The target is ribose-5-phosphate isomerase B from Gemmatimonadota, possibly a single domain of it, and the binder is a 121-residue nanobody.

Target sequence: MAHPGERIPIASDHAGFELKERLRTVLSEMGYSVDDIGTHSTASTDYPDYAHPLSQQVSDGAVQRGVLLCGTGLGMSYVANRYPGVRAAVSWSPEIAALARKHNDANVLVLPARFVSDEDAIAILRTWLETPFEGGRHQGRVAKIEQTNEHGDDTPGSGA

Starting nanobody: QVQLVESGGGLVQPGGSLRLSCAASGISFILNKVGWYRQAPGKQRELVARSYSTGSTSYADSVKGRFTISRDNDKSTVYLQMNSLKPEDTAVYYCNIIQYDDETDREIHSWGQGTQVTVSS

The site on the target comprises the loop from A113 to S117, the helical residues H14, E119 and D120, and further loop residues D13 and T42 to S44. Every complex here is a computer model, and every outcome is a prediction drawn from such models, not a measurement. All changes are to the nanobody, which is numbered sequentially rather than by an antibody scheme. The starting design is the current lead at the outset.

## Candidate 1

Q: In CDR2, Y52 lies against the target's R114, F115, V116 and S117, and the backbone of T57 hydrogen-bonds to S117. What does Y52→R + T57→V do?

A: It is predicted to bind worse and is dropped. The model finds no reliable placement, so new contacts cannot be read. Arginine may be a poor substitute for a flat ring beside the target's positive R114, but either change could be responsible.

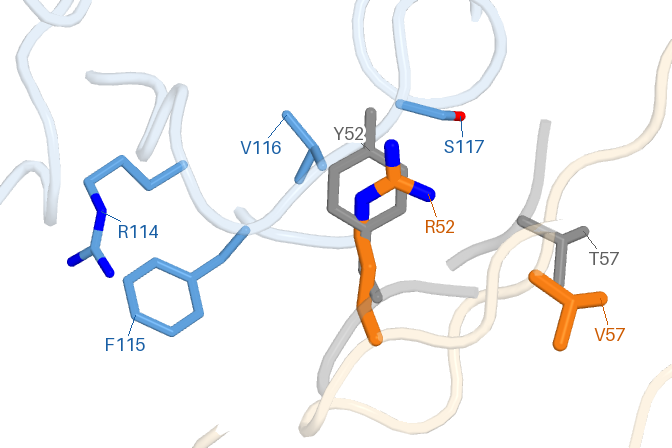
Y52→R + T57→V by target residues R114 to S117, with old side chains gray, new ones orange and the target's residues blue. Here and below, any dashes link polar atoms that lie close in one sampled model; the description keeps to bonds found in a majority of the models.

## Candidate 2

Q: What if Y52→V alone replaces the ring covering the target's R114 to S117?

A: This also ranks worse, and its position on the target is uncertain. Valine is hydrophobic but probably too short to cover that stretch, so the tyrosine stays.

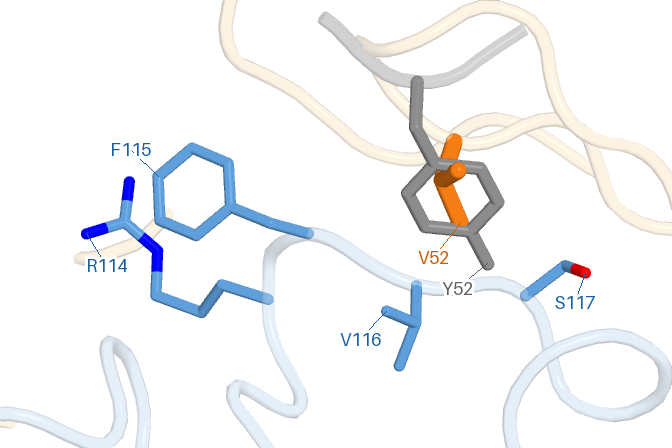
Y52→V beside target residues R114 to S117.

## Candidate 3

Q: S53 in CDR2 only grazes the target's F115. How does S53→P fare?

A: It ranks better and becomes the current lead. Proline packs against F115, and the binder's Y100 gains a hydrogen bond to the target's H14, though Y52 loses its packing on R114. Proline's nonpolar ring likely suits phenylalanine better than a hydroxyl does, and may also steady the loop.

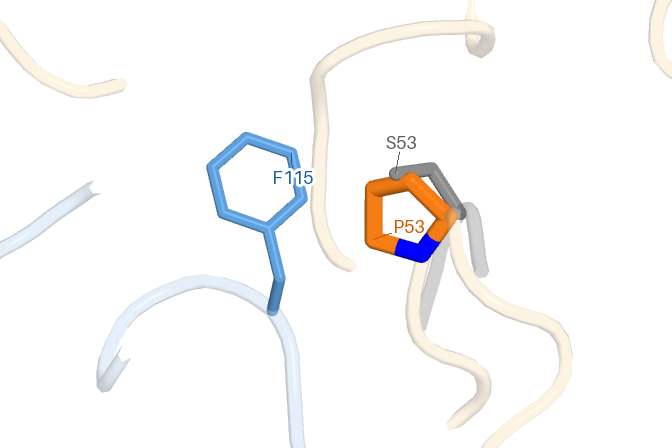
S53→P next to the target's F115.

## Candidate 4

Q: E107 in CDR3 has no lasting contact with the target. Does E107→D matter?

A: It scores below the current lead and is not kept. Aspartate only brushes the target's R114, and Y100 loses its hydrogen bond to H14. The shorter acid seems to unsettle CDR3 without gaining a firm partner in this setting.

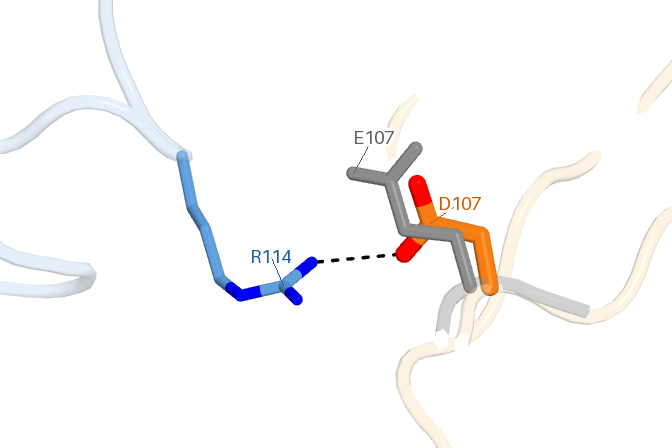
E107→D near the target's R114.

## Candidate 5

Q: S56 in CDR2 packs on the target's V116 and hydrogen-bonds to D120 and to both the backbone and side chain of S117. What follows from S56→P?

A: Predicted binding is far worse, with no dependable pose, and serine stays. Proline has neither a hydroxyl nor a backbone NH, so it probably cannot sustain this polar network.

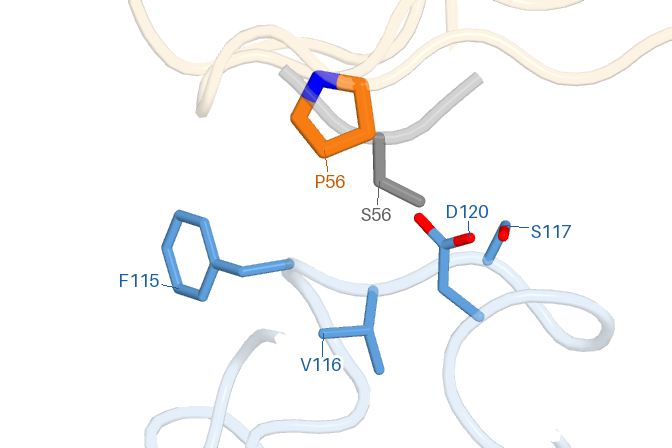
S56→P with target residues F115, V116, S117 and D120.

## Candidate 6

Q: P53 rests on the target's F115, while Y100 in CDR3 packs on R114 and hydrogen-bonds to H14. What about P53→T + Y100→F?

A: The pair ranks worse and is set aside. Threonine hardly reaches F115. Phenylalanine keeps the R114 packing but, lacking a hydroxyl, makes no bond to H14. The binder's S56 also comes off V116. Any of these losses could contribute.

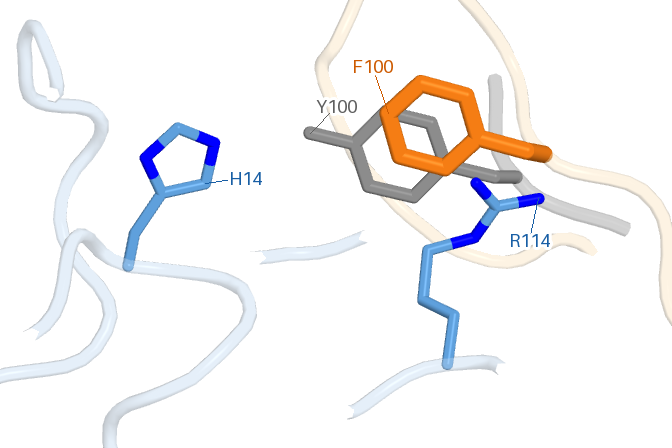
Y100→F with the target's H14 and R114.

## Candidate 7

Q: K33 in CDR1 skims the target's R114. In CDR2, T57 makes its backbone bond to S117, which S58 just touches. How does K33→R + T57→I + S58→A compare?

A: It scores above the current lead and replaces it, carrying all three changes forward. R33 packs on the target's R114, and Y52 regains its own packing there. I57 gives up the backbone bond and only brushes S117 and D120, while A58 remains marginal. Arginines can stack their flat ends despite like charges, which may help, but no change is isolated here.

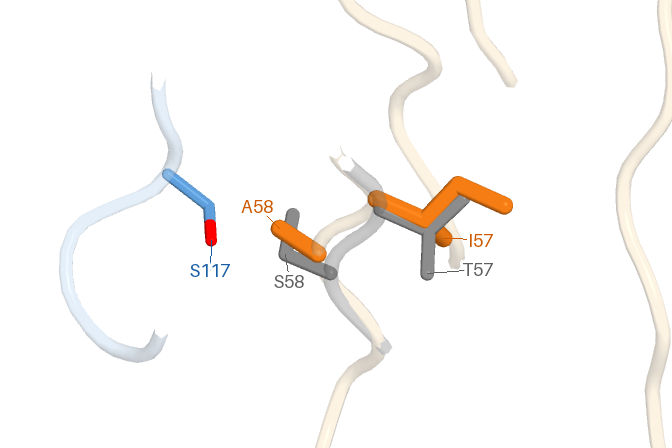
T57→I + S58→A beside the target's S117.

## Candidate 8

Q: R33 now packs on the target's R114. What happens when R33→E reverses its charge?

A: The candidate is predicted to bind worse, so arginine remains. Glutamate scarcely contacts R114 and forms no salt bridge. Reach and packing appear to matter more here than opposite charge.

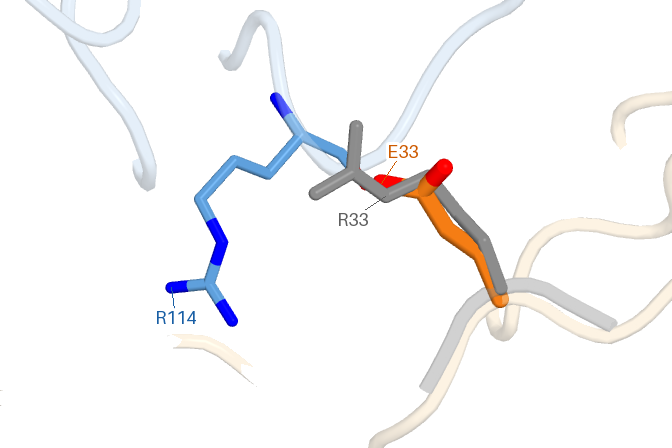
R33→E near the target's R114.

## Candidate 9

Q: Y52 covers the target's R114 to S117, and Y100 contacts H14 and R114. D105 in CDR3 now packs on H14 and S44 and hydrogen-bonds to S44. What comes of Y52→L + Y100→E + D105→H?

A: It ranks far worse and is discarded. The model cannot settle on a binding position. Disturbing CDR2 and CDR3 together may remove too much support, though the blame cannot be divided.

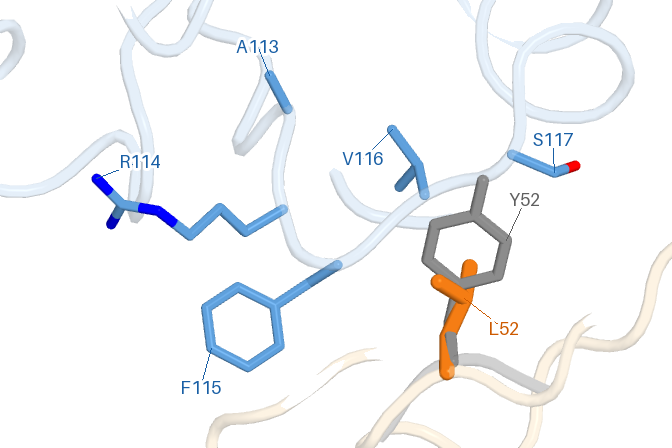
Y52→L against target residues A113 to S117.

## Candidate 10

Q: I57 and A58 lightly touch the target's S117, I57 also brushes D120, and Y100 contacts H14 and R114. Where does I57→N + A58→S + Y100→Q land?

A: It scores below the current lead, which stands. N57 and S58 stay at the fringe of S117. Q100 hydrogen-bonds to R114 but loses the packing there and the bond to H14. That may be a poor trade, although the CDR2 changes could share the cost.

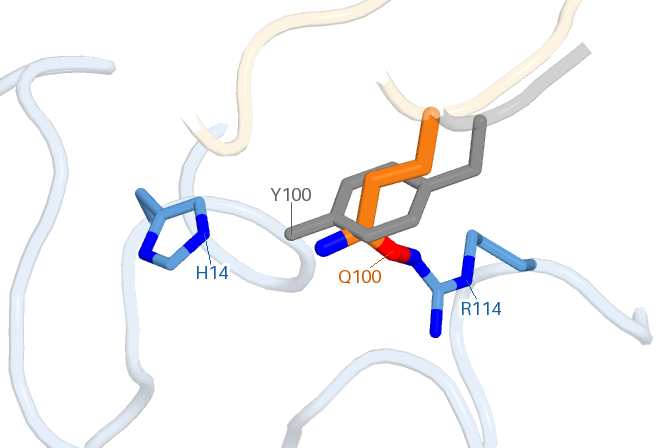
Y100→Q with the target's H14 and R114.

## Candidate 11

Q: R33 packs on the target's R114, while I57 and A58 sit at the edge of S117. What is the effect of R33→K + I57→N + A58→E?

A: It is predicted to bind far worse and goes no further. Lysine still packs on R114, and N57 and E58 still graze S117. The losses lie elsewhere: Y52 leaves R114, and S56 loses its V116 packing and its bond to the S117 backbone. Perhaps an acid near the target's E119 and D120 displaces CDR2, but that is not tested alone.

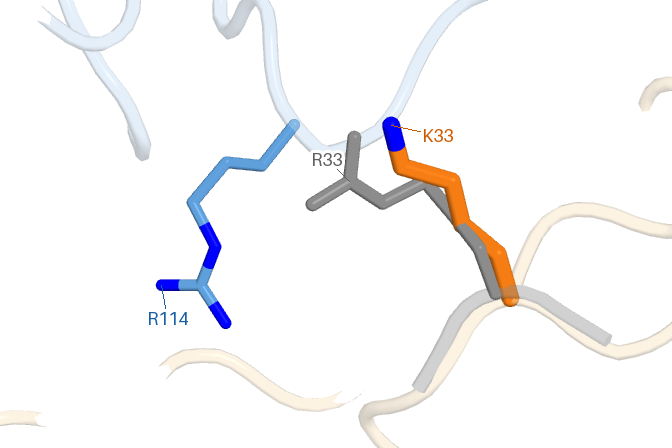
R33→K next to the target's R114.

## Candidate 12

Q: R33 and Y52 both meet the target's R114, Y52 extends along to S117, and A58 brushes S117. How does R33→E + Y52→L + A58→N do?

A: It falls far below the current lead, with no trustworthy pose, and is rejected. R33→E already ranked worse alone, and removing the tyrosine plausibly compounds the loss.

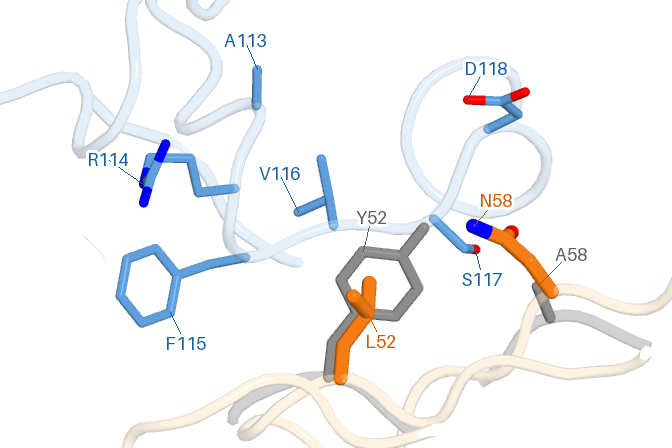
Y52→L + A58→N with target residues A113 to D118.

## Candidate 13

Q: P53 packs against the target's F115. What does P53→G change?

A: It ranks worse, and proline is retained. Glycine keeps no steady contact with the target. Together with the weak contacts of serine and threonine, this suggests proline supplies useful nonpolar surface, rigidity, or both.

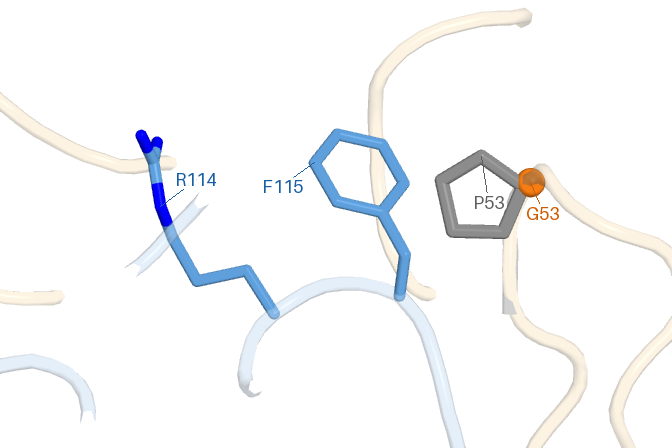
P53→G near the target's R114 and F115.

## Candidate 14

Q: S56 engages the target's V116, S117 and D120, with I57 and A58 at the margin. What results from S56→R + I57→Y + A58→S?

A: Predicted binding is far worse, the placement is unresolved, and the current lead holds. Arginine could in principle pair with the target's D120, but it probably cannot fit where serine sits. The bulky tyrosine may add to the problem.

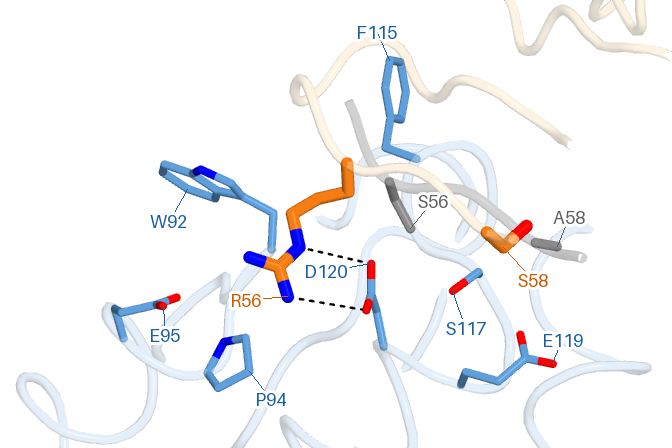
S56→R + A58→S with target residues including F115, S117, E119 and D120.

## Candidate 15

Q: S56 still contacts the target's V116, S117 and D120, but its neighbors are now I57 and A58. How does S56→P fare in this background?

A: Again it ranks far worse, without a credible pose, and is dropped. The same result in both settings suggests that serine's role does not depend on those neighbors.

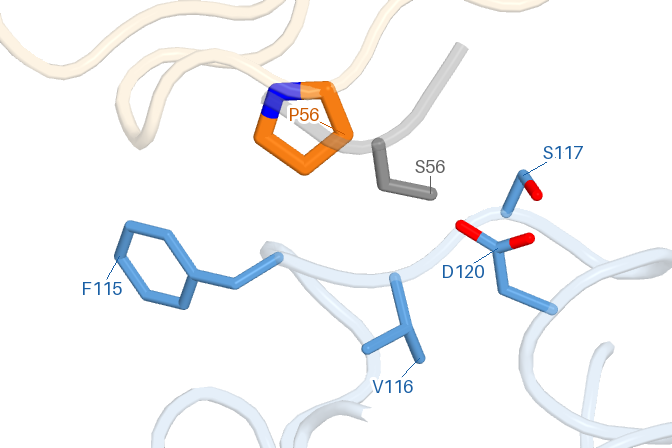
S56→P beside the target's F115, V116, S117 and D120.

## Candidate 16

Q: Y100 packs on the target's R114 and hydrogen-bonds to H14, while E107 has no steady partner. What does Y100→V + E107→D produce?

A: It is predicted to bind far better, and both changes enter the current lead. Valine keeps the R114 packing without the H14 bond, and D107 forms a salt bridge with R114. The binder's D105 leaves S44 and gains a backbone hydrogen bond to H14. Like charges also draw close, binder R33 to target R114 and binder D105 to target D13.

E107→D ranked worse in candidate 4, so context matters. The smaller valine may let CDR3 close around R114, but Y100→V is never tried alone, and the changes from candidate 7 are now present too.

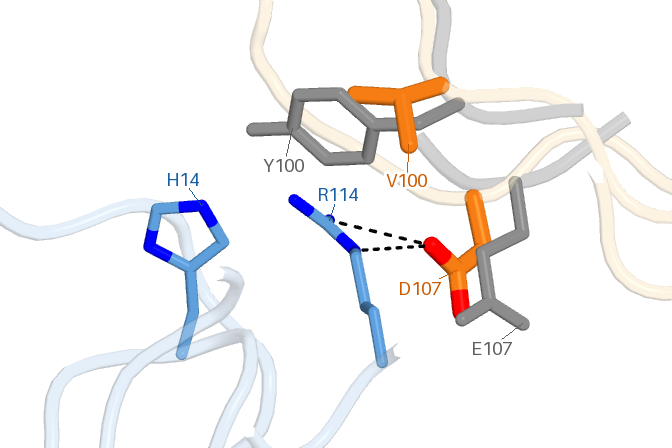
Y100→V + E107→D with the target's H14 and R114.

## Candidate 17

Q: Y52 still spans the target's R114 to S117. With CDR3 altered, what does Y52→L do by itself?

A: It scores far below the current lead, so tyrosine stays. Leucine packs on F115, V116 and S117 but misses R114. The binder's S56 loses its V116 packing and its bonds to S117, and new packing of binder R106 on target S44 does not compensate. The ring apparently both covers the loop and holds S56 in place.

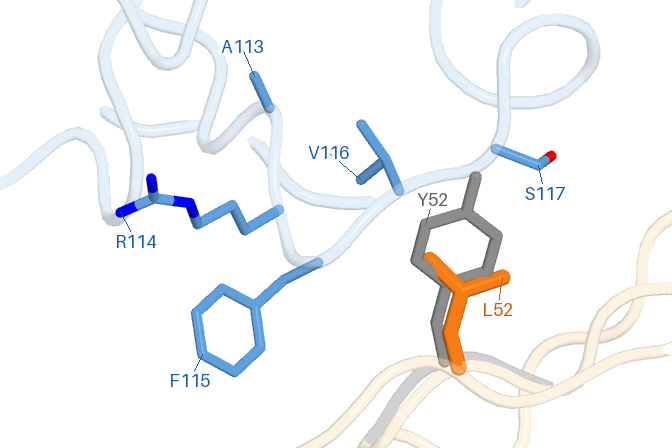
Y52→L along target residues A113 to S117.

## Candidate 18

Q: S56 packs on the target's V116 and bonds to S117 and D120. D105 packs on and hydrogen-bonds to H14, forms a salt bridge with R114, and makes backbone hydrogen bonds with both. How does S56→T + D105→E compare?

A: It ranks far worse and is not adopted. Threonine only brushes F115, S117 and D120. Glutamate keeps the backbone bonds and H14 packing but loses the salt bridge and the other H14 bond. Each change adds just one carbon, suggesting tight geometry, though their effects cannot be separated.

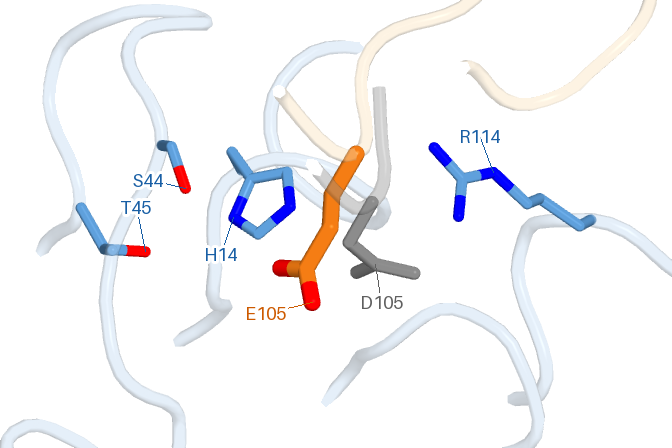
D105→E with the target's H14, S44, T45 and R114.

## What the target wants

The best design overall is candidate 16, which carries K33→R + S53→P + T57→I + S58→A + Y100→V + E107→D. It ranks far better than the start, and its interface is modeled with confidence.

Final sequence: QVQLVESGGGLVQPGGSLRLSCAASGISFILNRVGWYRQAPGKQRELVARSYPTGSIAYADSVKGRFTISRDNDKSTVYLQMNSLKPEDTAVYYCNIIQVDDETDRDIHSWGQGTQVTVSS

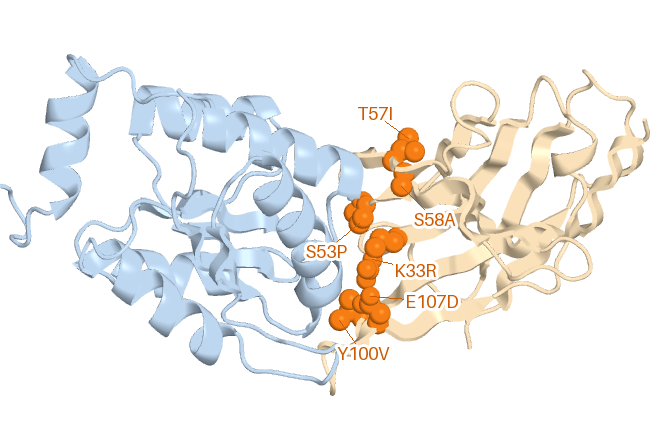
The final complex, with the target pale blue, the binder pale orange and side chains that differ from the start as orange spheres.

The predictions favor a close fit between CDR2 and the target's loop from R114 to S117. That means a broad aromatic ring at binder position 52, proline against F115 at 53, and a small serine at 56 to hydrogen-bond with S117 and D120. The binder's T54 bonds to the F115 backbone and its framework K64 pairs with E119, though neither is ever varied.

They also favor surrounding the target's R114, with packing from binder R33 and V100 and salt bridges from the short acids D105 and D107. D105 also holds the target's H14, and D107 is favored only in the design that has V100. Binder positions 57 and 58 make little contact, and their best residues, isoleucine and alanine, are only tested in combination with other changes.

The models argue against replacing Y52 with a smaller aliphatic side chain, putting proline or added bulk at 56, removing the proline at 53, or placing an acid at 33 simply because the target's R114 is positive.